The surface covered by this antibody Fv, on a bacterial ferredoxin family protein, was a patch of short helices and proline-bearing loops, mixing nonpolar and charged side chains. All structures were computed, and each outcome reflects an interface score from a structure prediction model rather than a measurement.

Target: MERKEKFKGKGPGILFPIVDFNKCSGAGPCIPACPFDVFELKSINETDKKGLNWVGKLKTKFNNKKAYVVQADLCNACGLCVIACPEKAIKLKAR

Starting design: VH: EVQLQQSGPELVQPGASVKISCKTSGYNFTRNRMHWVKQSHGKSLEWIGGIRTRRDKPSYKQSFKDKATLTVDKSSSTAYMELNSLTSEDSAVYYCATHTYVYWGQGTLVTVSA VL: DILLTQSPAILSVSPGERVSFSCRASQSVAIALHWFQQRINGSPRLLIEYIPRLFSGIPSRFSGSGSGTDFTLTINSVESEDIADYYCQQRYTEIGTFGSGTKLEIK

Here is the predicted structure of the unmutated complex.
Amino acid sequence: MERKEKFKGKGPGILFPIVDFNKCSGAGPCIPACPFDVFELKSINETDKKGLNWVGKLKTKFNNKKAYVVQADLCNACGLCVIACPEKAIKLKAR
Amino acid sequence: EVQLQQSGPELVQPGASVKISCKTSGYNFTRNRMHWVKQSHGKSLEWIGGIRTRRDKPSYKQSFKDKATLTVDKSSSTAYMELNSLTSEDSAVYYCATHTYVYWGQGTLVTVSA
Amino acid sequence: DILLTQSPAILSVSPGERVSFSCRASQSVAIALHWFQQRINGSPRLLIEYIPRLFSGIPSRFSGSGSGTDFTLTINSVESEDIADYYCQQRYTEIGTFGSGTKLEIK
Repeated sequence: MERKEKFKGKGPGILFPIVDFNKCSGAGPCIPACPFDVFELKSINETDKKGLNWVGKLKTKFNNKKAYVVQADLCNACGLCVIACPEKAIKLKAR
Repeated sequence: EVQLQQSGPELVQPGASVKISCKTSGYNFTRNRMHWVKQSHGKSLEWIGGIRTRRDKPSYKQSFKDKATLTVDKSSSTAYMELNSLTSEDSAVYYCATHTYVYWGQGTLVTVSA
Repeated sequence: DILLTQSPAILSVSPGERVSFSCRASQSVAIALHWFQQRINGSPRLLIEYIPRLFSGIPSRFSGSGSGTDFTLTINSVESEDIADYYCQQRYTEIGTFGSGTKLEIK
């Protein structure tokens, strides 16, 4: 299902969400926002944990969950995940 | 054009079961979730559950876990909700809706009579 | 579960009046608060998706405001076609809780 709003719903494979784990608090509202099941809330893995700056490490100490992009190819560029994130941790980027 | 067409009204006796269908068209059924919502007389809307159609994976509000069963038929792009062990408290209009709640079915009236 | 309480249960107004609907959440839902209109014998219709975003095709007389726990839907000049029940919904969690509803009447 496509949306005809702010990001114009450019179709699968054109844009992808990128989650900044330093900003992501693990609150999870991107999950209900995404029509296409692109995200999953998972405990941050050790590789990604090593890449955190000081702010990201502090947030992860309080909540180790992050929004992982698990089905990027399903993204239809609707932008609801960007709007829904209270931490502004999500951007849509071109491949 | 997106359409969600629900099966017609049901008049049933207490203790029976009913299975409501929600036939969809005009969008990619397997790339979406389907939600089911109860509206009792007195007009509250109550989320029953939702189903990830691609994985055939339902989730339920706790109060409906033993009442409702959500399934899909991917080949016909149809979602189903079965309600079991019906009582008068189950009399309501039941809706299907797409994940964003932009598209809704027309509603199915279920009346449970003595 | 997040409880959404709408007040008042009934609003009675004259055509052309400004009317406001209140929705209060039992815990913060940030801006993940949506509004629906339901006319008699109709299905719910999405008005506002992630406060204050007006959904495509909805008349500009509708607007939404608020964040966190206190939210308002406003119709700045009520028309007869606006006679309906109005519901808020939170989309902060996967459950997607609806409010208790407010009925709009024309006196």

Numbering is sequential along each chain. Binder residues carry VH or VL, and all others belong to the target. Each design was built on and compared with the baseline, the best design up to that point, and its mutations were kept only where stated.

### Design 1: CDR-H3 and CDR-L3

VH Thr100Asp with VL Thr93Val left the score about level. VH Thr100 had hydrogen-bonded to Arg3 and rested against Arg3 and Pro35. The aspartate kept only Pro35, despite a charge that might have suited arginine, and VL position 93 grazed Pro32 either way. The pose shifted, trading the backbone bonds of VH His99 for CDR-H2 salt bridges to Asp73 and Glu40.

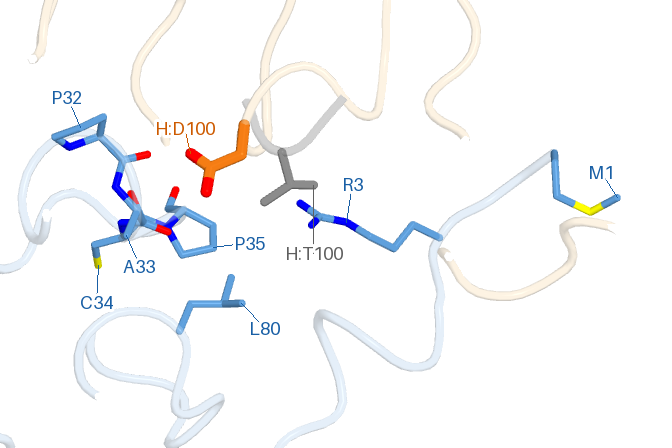
VH Thr100Asp near Arg3 and Pro35, with the old side chain gray, the new one orange and target residues blue, as in all close-ups. Dashes in these pictures mark polar contacts in a single prediction; the text counts only contacts that most of the models share.

### Design 2: CDR-L1 and CDR-L3

VL Ile31Gln plus VL Tyr92Val was far inferior by the score, and the model could not place the binder reliably. VL Ile31 had only brushed Ile83, whereas VL Tyr92 had lain against Pro29. Aromatic rings stack well on proline, making the lost ring a plausible cause, though the mutations were not separated.

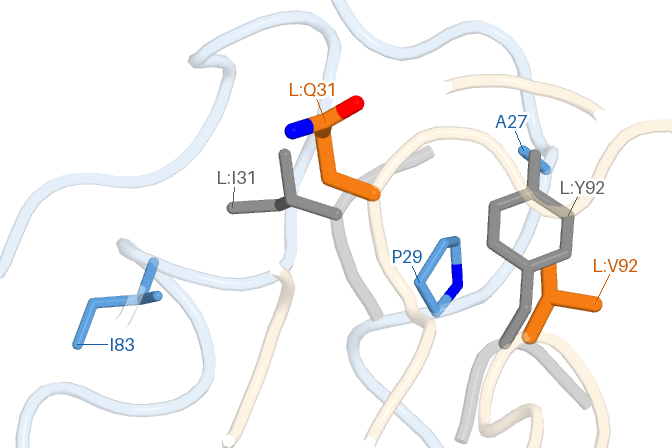
VL Tyr92Val and VL Ile31Gln, with Ala27, Pro29 and Ile83.

### Design 3: CDR-L3

Combining VL Arg91Gly and VL Tyr92Phe made no real difference. Glycine gave up the arginine's hydrogen bond to the Pro32 backbone, while phenylalanine stayed on Pro29 and also reached Pro86. CDR-H1 gained hydrogen bonds too. Both that arginine and the tyrosine hydroxyl seemed dispensable in this combination.

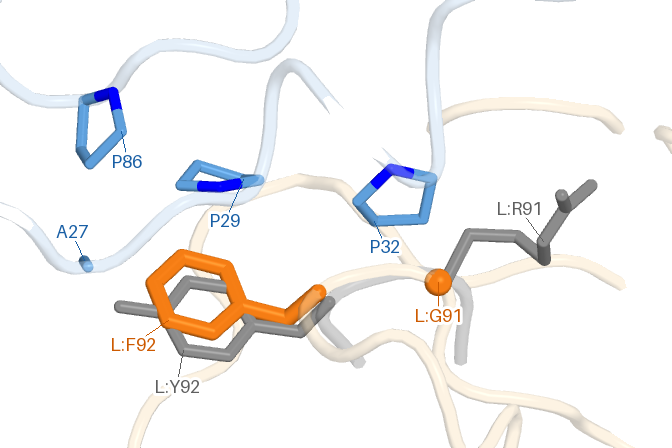
VL Tyr92Phe and VL Arg91Gly, with Pro29, Pro32 and Pro86.

### Design 4: CDR-L2 and CDR-L3

VL Tyr50Ser, VL Phe55Leu and VL Glu94Ile together gave a greatly inferior score and no dependable pose. VL Tyr50 had covered a nonpolar helical patch of Ala33, Leu80, Ile83 and Ala84, too broad for serine to span. That was the likeliest loss, although VL Glu94 had leaned on the target's Ile31 and VL Phe55 had skimmed Arg3.

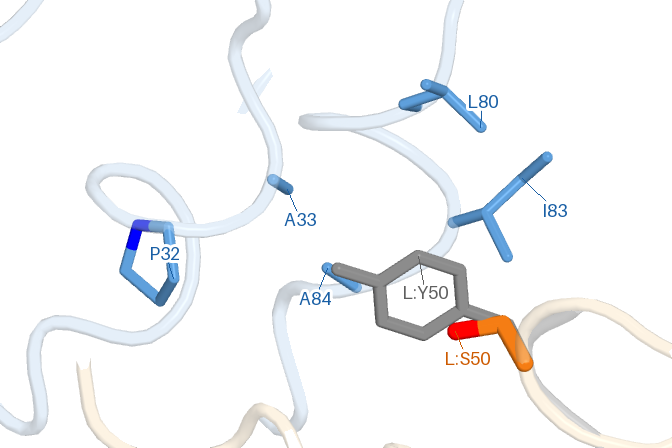
VL Tyr50Ser laid onto the earlier design's pose, with Ala33, Leu80, Ile83 and Ala84.

### Design 5: CDR-H1 and CDR-H3

With VH Tyr27Ile and VH Thr100Ile, the score was essentially unchanged. The first removed a marginal contact with Met1. The second kept Pro35 but lost the hydrogen bond to Arg3, while CDR-H2 picked up Gln71 and Glu40. As in design 1, the Arg3 bond looked replaceable.

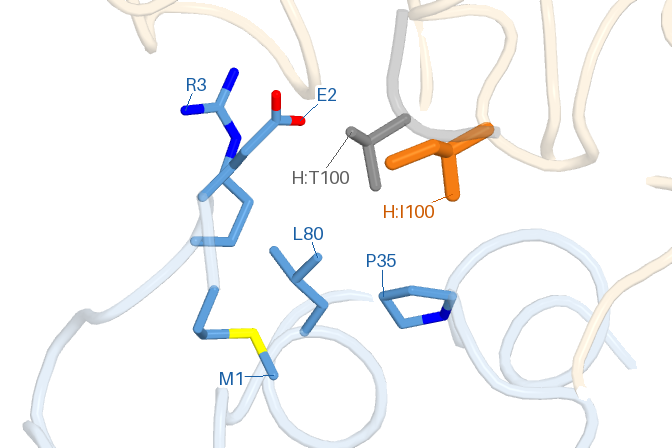
VH Thr100Ile, with Arg3 and Pro35.

### Design 6: CDR-H1 and CDR-L2

VH Arg31Glu paired with VL Tyr50Thr was inferior by the score. VH Arg31 had lain against Pro12 and Phe36 and bonded to the Leu74 backbone. Glutamate, which cannot donate such a bond, merely rested on Leu74. The threonine lost steady contact with the helical patch, and the pose moved. Either loss could have been responsible.

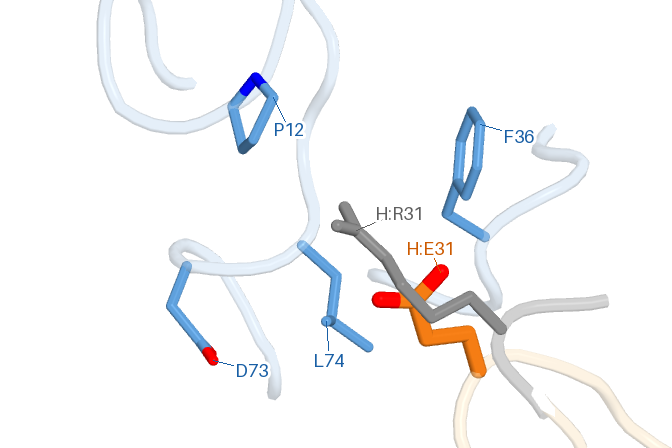
VH Arg31Glu, with Pro12, Phe36, Asp73 and Leu74.

### Design 7: CDR-H1 and CDR-H3

The score held steady for VH Asn32Asp and VH Val102Ile. The aspartate stayed at the fringe of Pro35, as the asparagine had, and just reached Phe36. The larger isoleucine settled against Arg3, but VH Thr100 lost its bond to that residue, so the small changes may have cancelled.

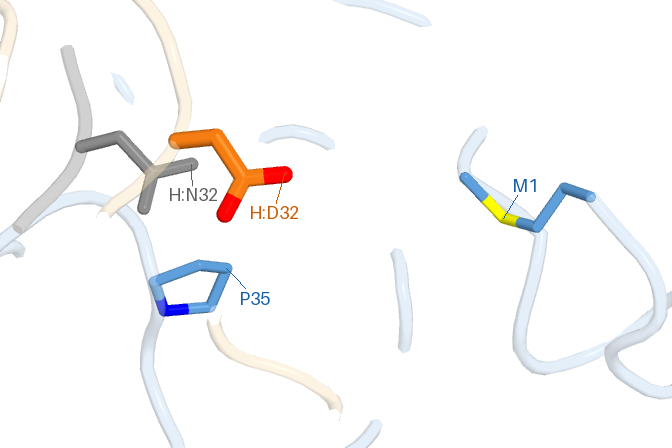
VH Asn32Asp, with Met1 and Pro35.

### Design 8: VL framework

VL Glu49Tyr alone scored on a par with the baseline. A salt bridge to Arg3 gave way to ring contact with Phe7, which VH Thr100, VH Val102 and VL Phe55 now also met. The target's N-terminal stretch apparently accepted nonpolar contact about as readily as a charge pair.

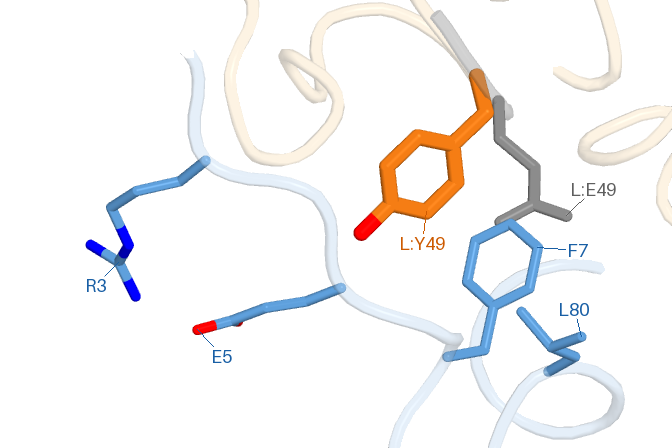
VL Glu49Tyr, with Arg3, Glu5 and Phe7.

### Design 9: CDR-H3 and CDR-L2

VH His99Ser with VL Phe55Leu was superior by the score, and both were carried forward. The histidine had bonded to the backbone of Pro32 and Cys34. In a shifted pose, the smaller serine bonded to the Pro35 backbone and VH Arg33 took over Cys34. The leucine sat more fully on Arg3 than the phenylalanine had, and VH Arg55 gained a salt bridge to Glu40. The benefit may have come from this rearrangement as a whole.

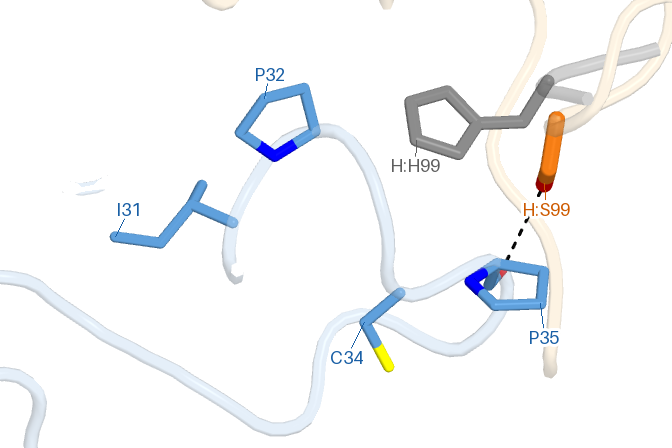
VH His99Ser, with Pro32, Cys34 and Pro35.

### Design 10: CDR-H2 and CDR-L3

VH Arg54Ser and VL Tyr92Asn produced an inferior score. In the new baseline, VH Arg54 had formed a salt bridge with Asp73, bonded to Gln71 and lain on Leu74. Serine, short and uncharged, did none of this, and the asparagine scarcely reached Pro29. A new salt bridge from VH Lys57 to Glu40 did not make up the difference.

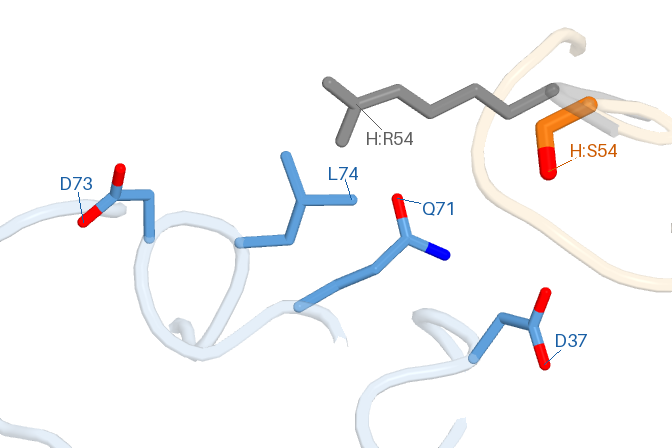
VH Arg54Ser, with Gln71, Asp73 and Leu74.

### Design 11: CDR-L2

VL Leu54Pro had no appreciable effect on the score. The leucine had made no steady contact and the proline only grazed Lys6, as expected of a position at the edge of the interface.

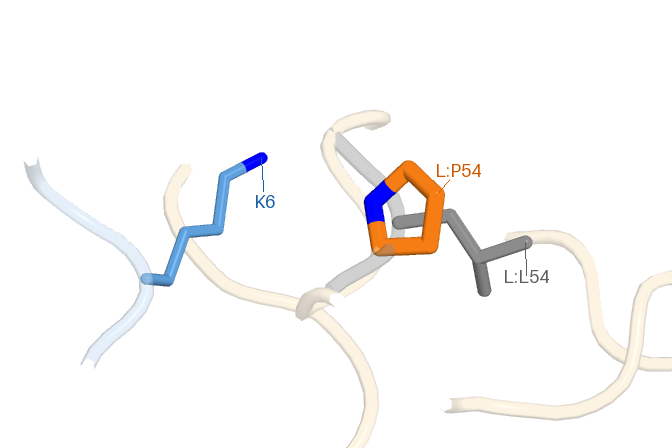
VL Leu54Pro, with Lys6.

### Design 12: CDR-L3

On its own, VL Tyr92Asp was far inferior, leaving no trustworthy pose. This isolated a position previously changed only in pairs. A small charged group probably could not replace a ring against nonpolar Pro29, which also fit the setbacks with valine and asparagine and the tolerance of phenylalanine.

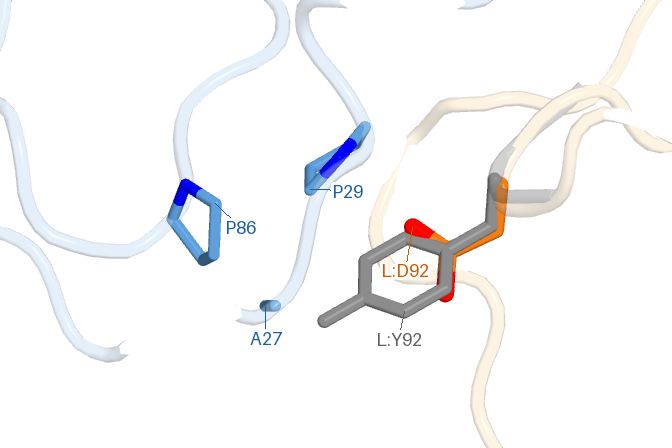
VL Tyr92Asp, with Ala27, Pro29 and Pro86.

### Design 13: CDR-H2

VH Thr53Ile proved superior by the score and joined the baseline. Neither side chain made steady contact with the target, but nearby VH Arg55 came to rest on Gln71 and VH Lys57 paired with Glu40. The isoleucine may have helped position the loop, though the contacts did not show how.

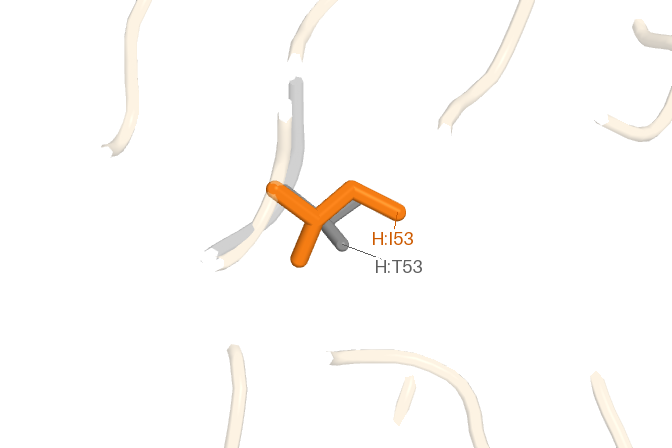
VH Thr53Ile, with no target residue close enough to be drawn.

### Design 14: CDR-H1 and CDR-L3

By the score, VH Arg31Leu with VL Thr93Asn was inferior. Leucine kept contact with Leu74 but lost Phe36 and the arginine's bond to the Leu74 backbone, and the salt bridge from VH Arg54 to Asp73 also went. VL position 93 remained barely in reach of Pro32, so the heavy-chain mutation was the likelier cause.

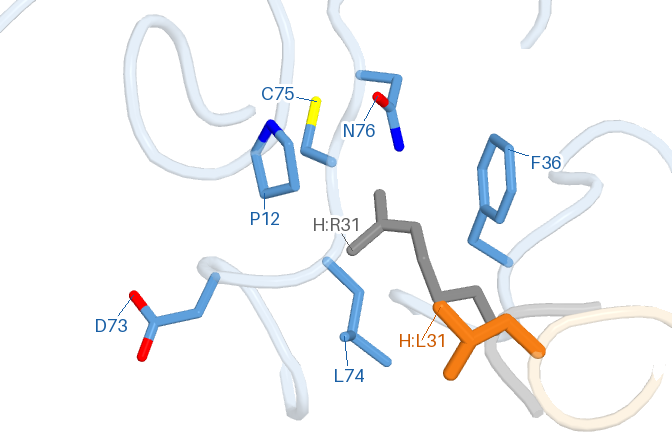
VH Arg31Leu, with Phe36, Asp73 and Leu74.

### Design 15: CDR-H3, CDR-L2 and CDR-L3

VH Ser99Trp, VL Arg53Trp and VL Ile95Leu earned a superior score, and all three entered the baseline. VH Trp99 lay against Pro32 and Pro35 and bonded to the backbone of Pro32 and Cys34, much like the original histidine but with a broader ring. CDR-H1 also gained backbone bonds to Asp73 and Pro35.

VL Arg53 had paired with Glu5 and touched Phe7 and Ile83, but sat close to the like charge of Arg3. Tryptophan gave up the salt bridge, removed that possible repulsion and lay on Lys6 and Phe7. VL position 95 had no steady contact before or after. Either tryptophan could have driven the gain.

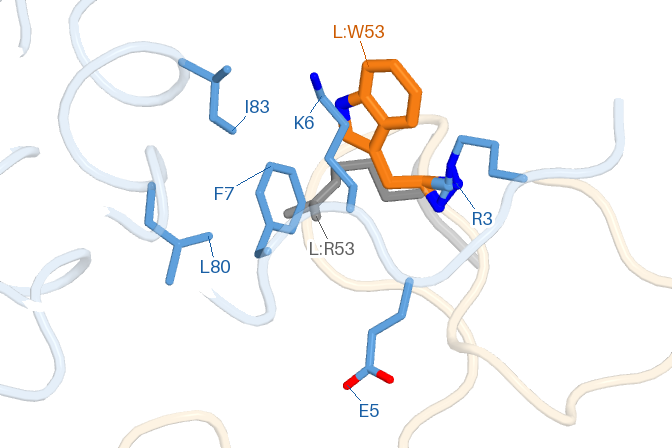
VL Arg53Trp, with Arg3, Glu5, Lys6, Phe7 and Ile83.

### Design 16: CDR-H2

The single mutation VH Arg55Phe was markedly inferior by the score. Arginine had formed salt bridges with both Asp37 and Glu40 and rested on Gln71. Phenylalanine only lay against Asp37, and several CDR-H1 contacts disappeared. Although VH Arg33 gained a salt bridge to Asp37, this acidic patch appeared to need a positive charge at VH position 55.

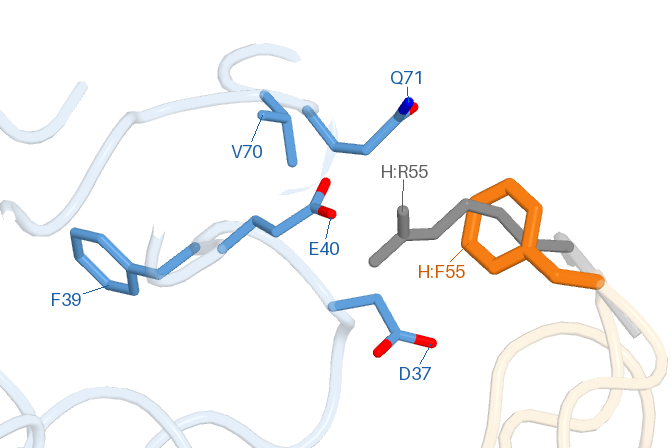
VH Arg55Phe, with Asp37, Glu40 and Gln71.

### Design 17: CDR-H2, CDR-L2 and CDR-L3

A far inferior score followed VH Arg54Leu, VL Ser56Ile and VL Arg91Tyr. Leucine lost the Asp73 salt bridge and hardly reached Leu74, while tyrosine lay on Pro32 without the arginine's backbone bond. The isoleucine met Glu2, Arg3 and Lys4, where serine had only brushed Glu5, but these additions did not compensate. Design 10 also pointed to VH Arg54, though neither design isolated it.

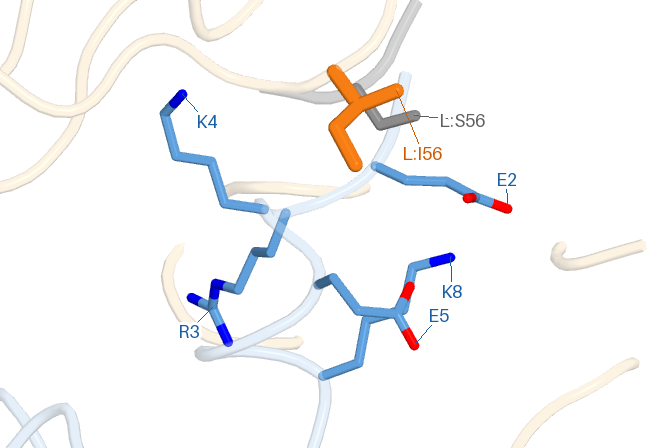
VL Ser56Ile, with Glu2, Arg3, Lys4 and Glu5.

### Design 18: CDR-H1, CDR-L2 and CDR-L3

VH Arg31Lys, VL Tyr50Met and VL Tyr92Phe were, by the score, inferior by a wide margin. Lysine preserved the charge but not the backbone bonds to Asp73 and Leu74. Methionine kept Ala84 but lost Leu80 and Ile83, and VH Arg33 lost its backbone bonds as well. Phenylalanine covered Ala27, Pro29 and Pro86 and had been tolerated in design 3, so the other two mutations were the stronger suspects.

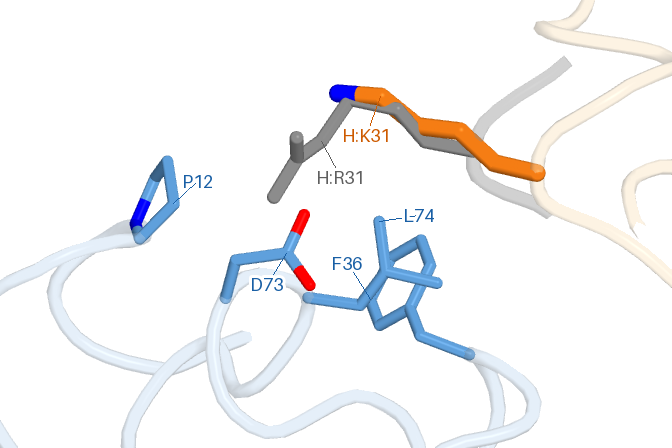
VH Arg31Lys, with Phe36, Asp73 and Leu74.

### What the predictions favored

Design 15 was the best overall, far superior to the start by the score and with a confidently predicted interface. It differed from the start by VH Thr53Ile, VH His99Trp, VL Arg53Trp, VL Phe55Leu and VL Ile95Leu.

Final design: VH: EVQLQQSGPELVQPGASVKISCKTSGYNFTRNRMHWVKQSHGKSLEWIGGIRIRRDKPSYKQSFKDKATLTVDKSSSTAYMELNSLTSEDSAVYYCATWTYVYWGQGTLVTVSA VL: DILLTQSPAILSVSPGERVSFSCRASQSVAIALHWFQQRINGSPRLLIEYIPWLLSGIPSRFSGSGSGTDFTLTINSVESEDIADYYCQQRYTELGTFGSGTKLEIK

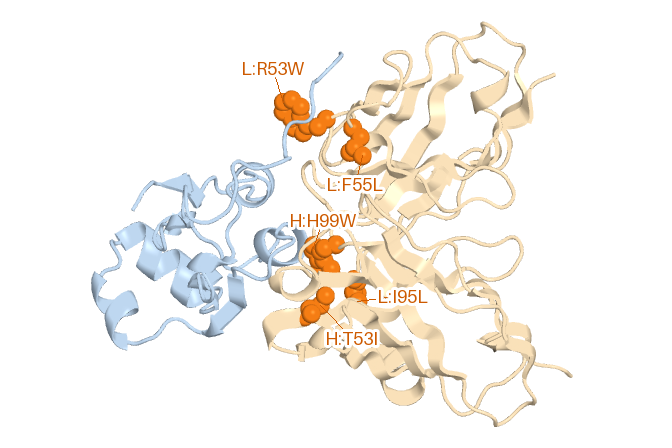
The whole final complex, with the target pale blue, the binder pale orange and side chains that differ from the start as orange spheres.

The predictions favored positive charge in CDR-H2, facing the acidic residues: VH Arg52 at Asp37, VH Arg54 at Asp73, VH Arg55 at Asp37 and Glu40, and VH Lys57 at Glu40. The evidence was firmest for VH Arg55. Exposed target backbone was met by VH Arg33 along Ile31 to Pro35, and by VH Arg31 at Asp73 and Leu74, where even lysine failed to keep the bonds.

On the nonpolar surfaces they favored rings: VL Tyr92 on Pro29, with phenylalanine a possible substitute, and VL Tyr50 on Leu80, Ile83 and Ala84. The best design also placed VH Trp99 on Pro32 and Pro35 and VL Trp53 on Lys6 and Phe7, although these arrived together and serine had also served at VH position 99. Isoleucine at VH position 53 helped without steady contact, while polar contacts to Arg3 appeared optional.

The changes to avoid, by these predictions, were a small or charged residue at VL position 92 and an uncharged ring at VH position 55. Every design that replaced VH Arg31, VH Arg54 or VL Tyr50 was also inferior, though always alongside other mutations.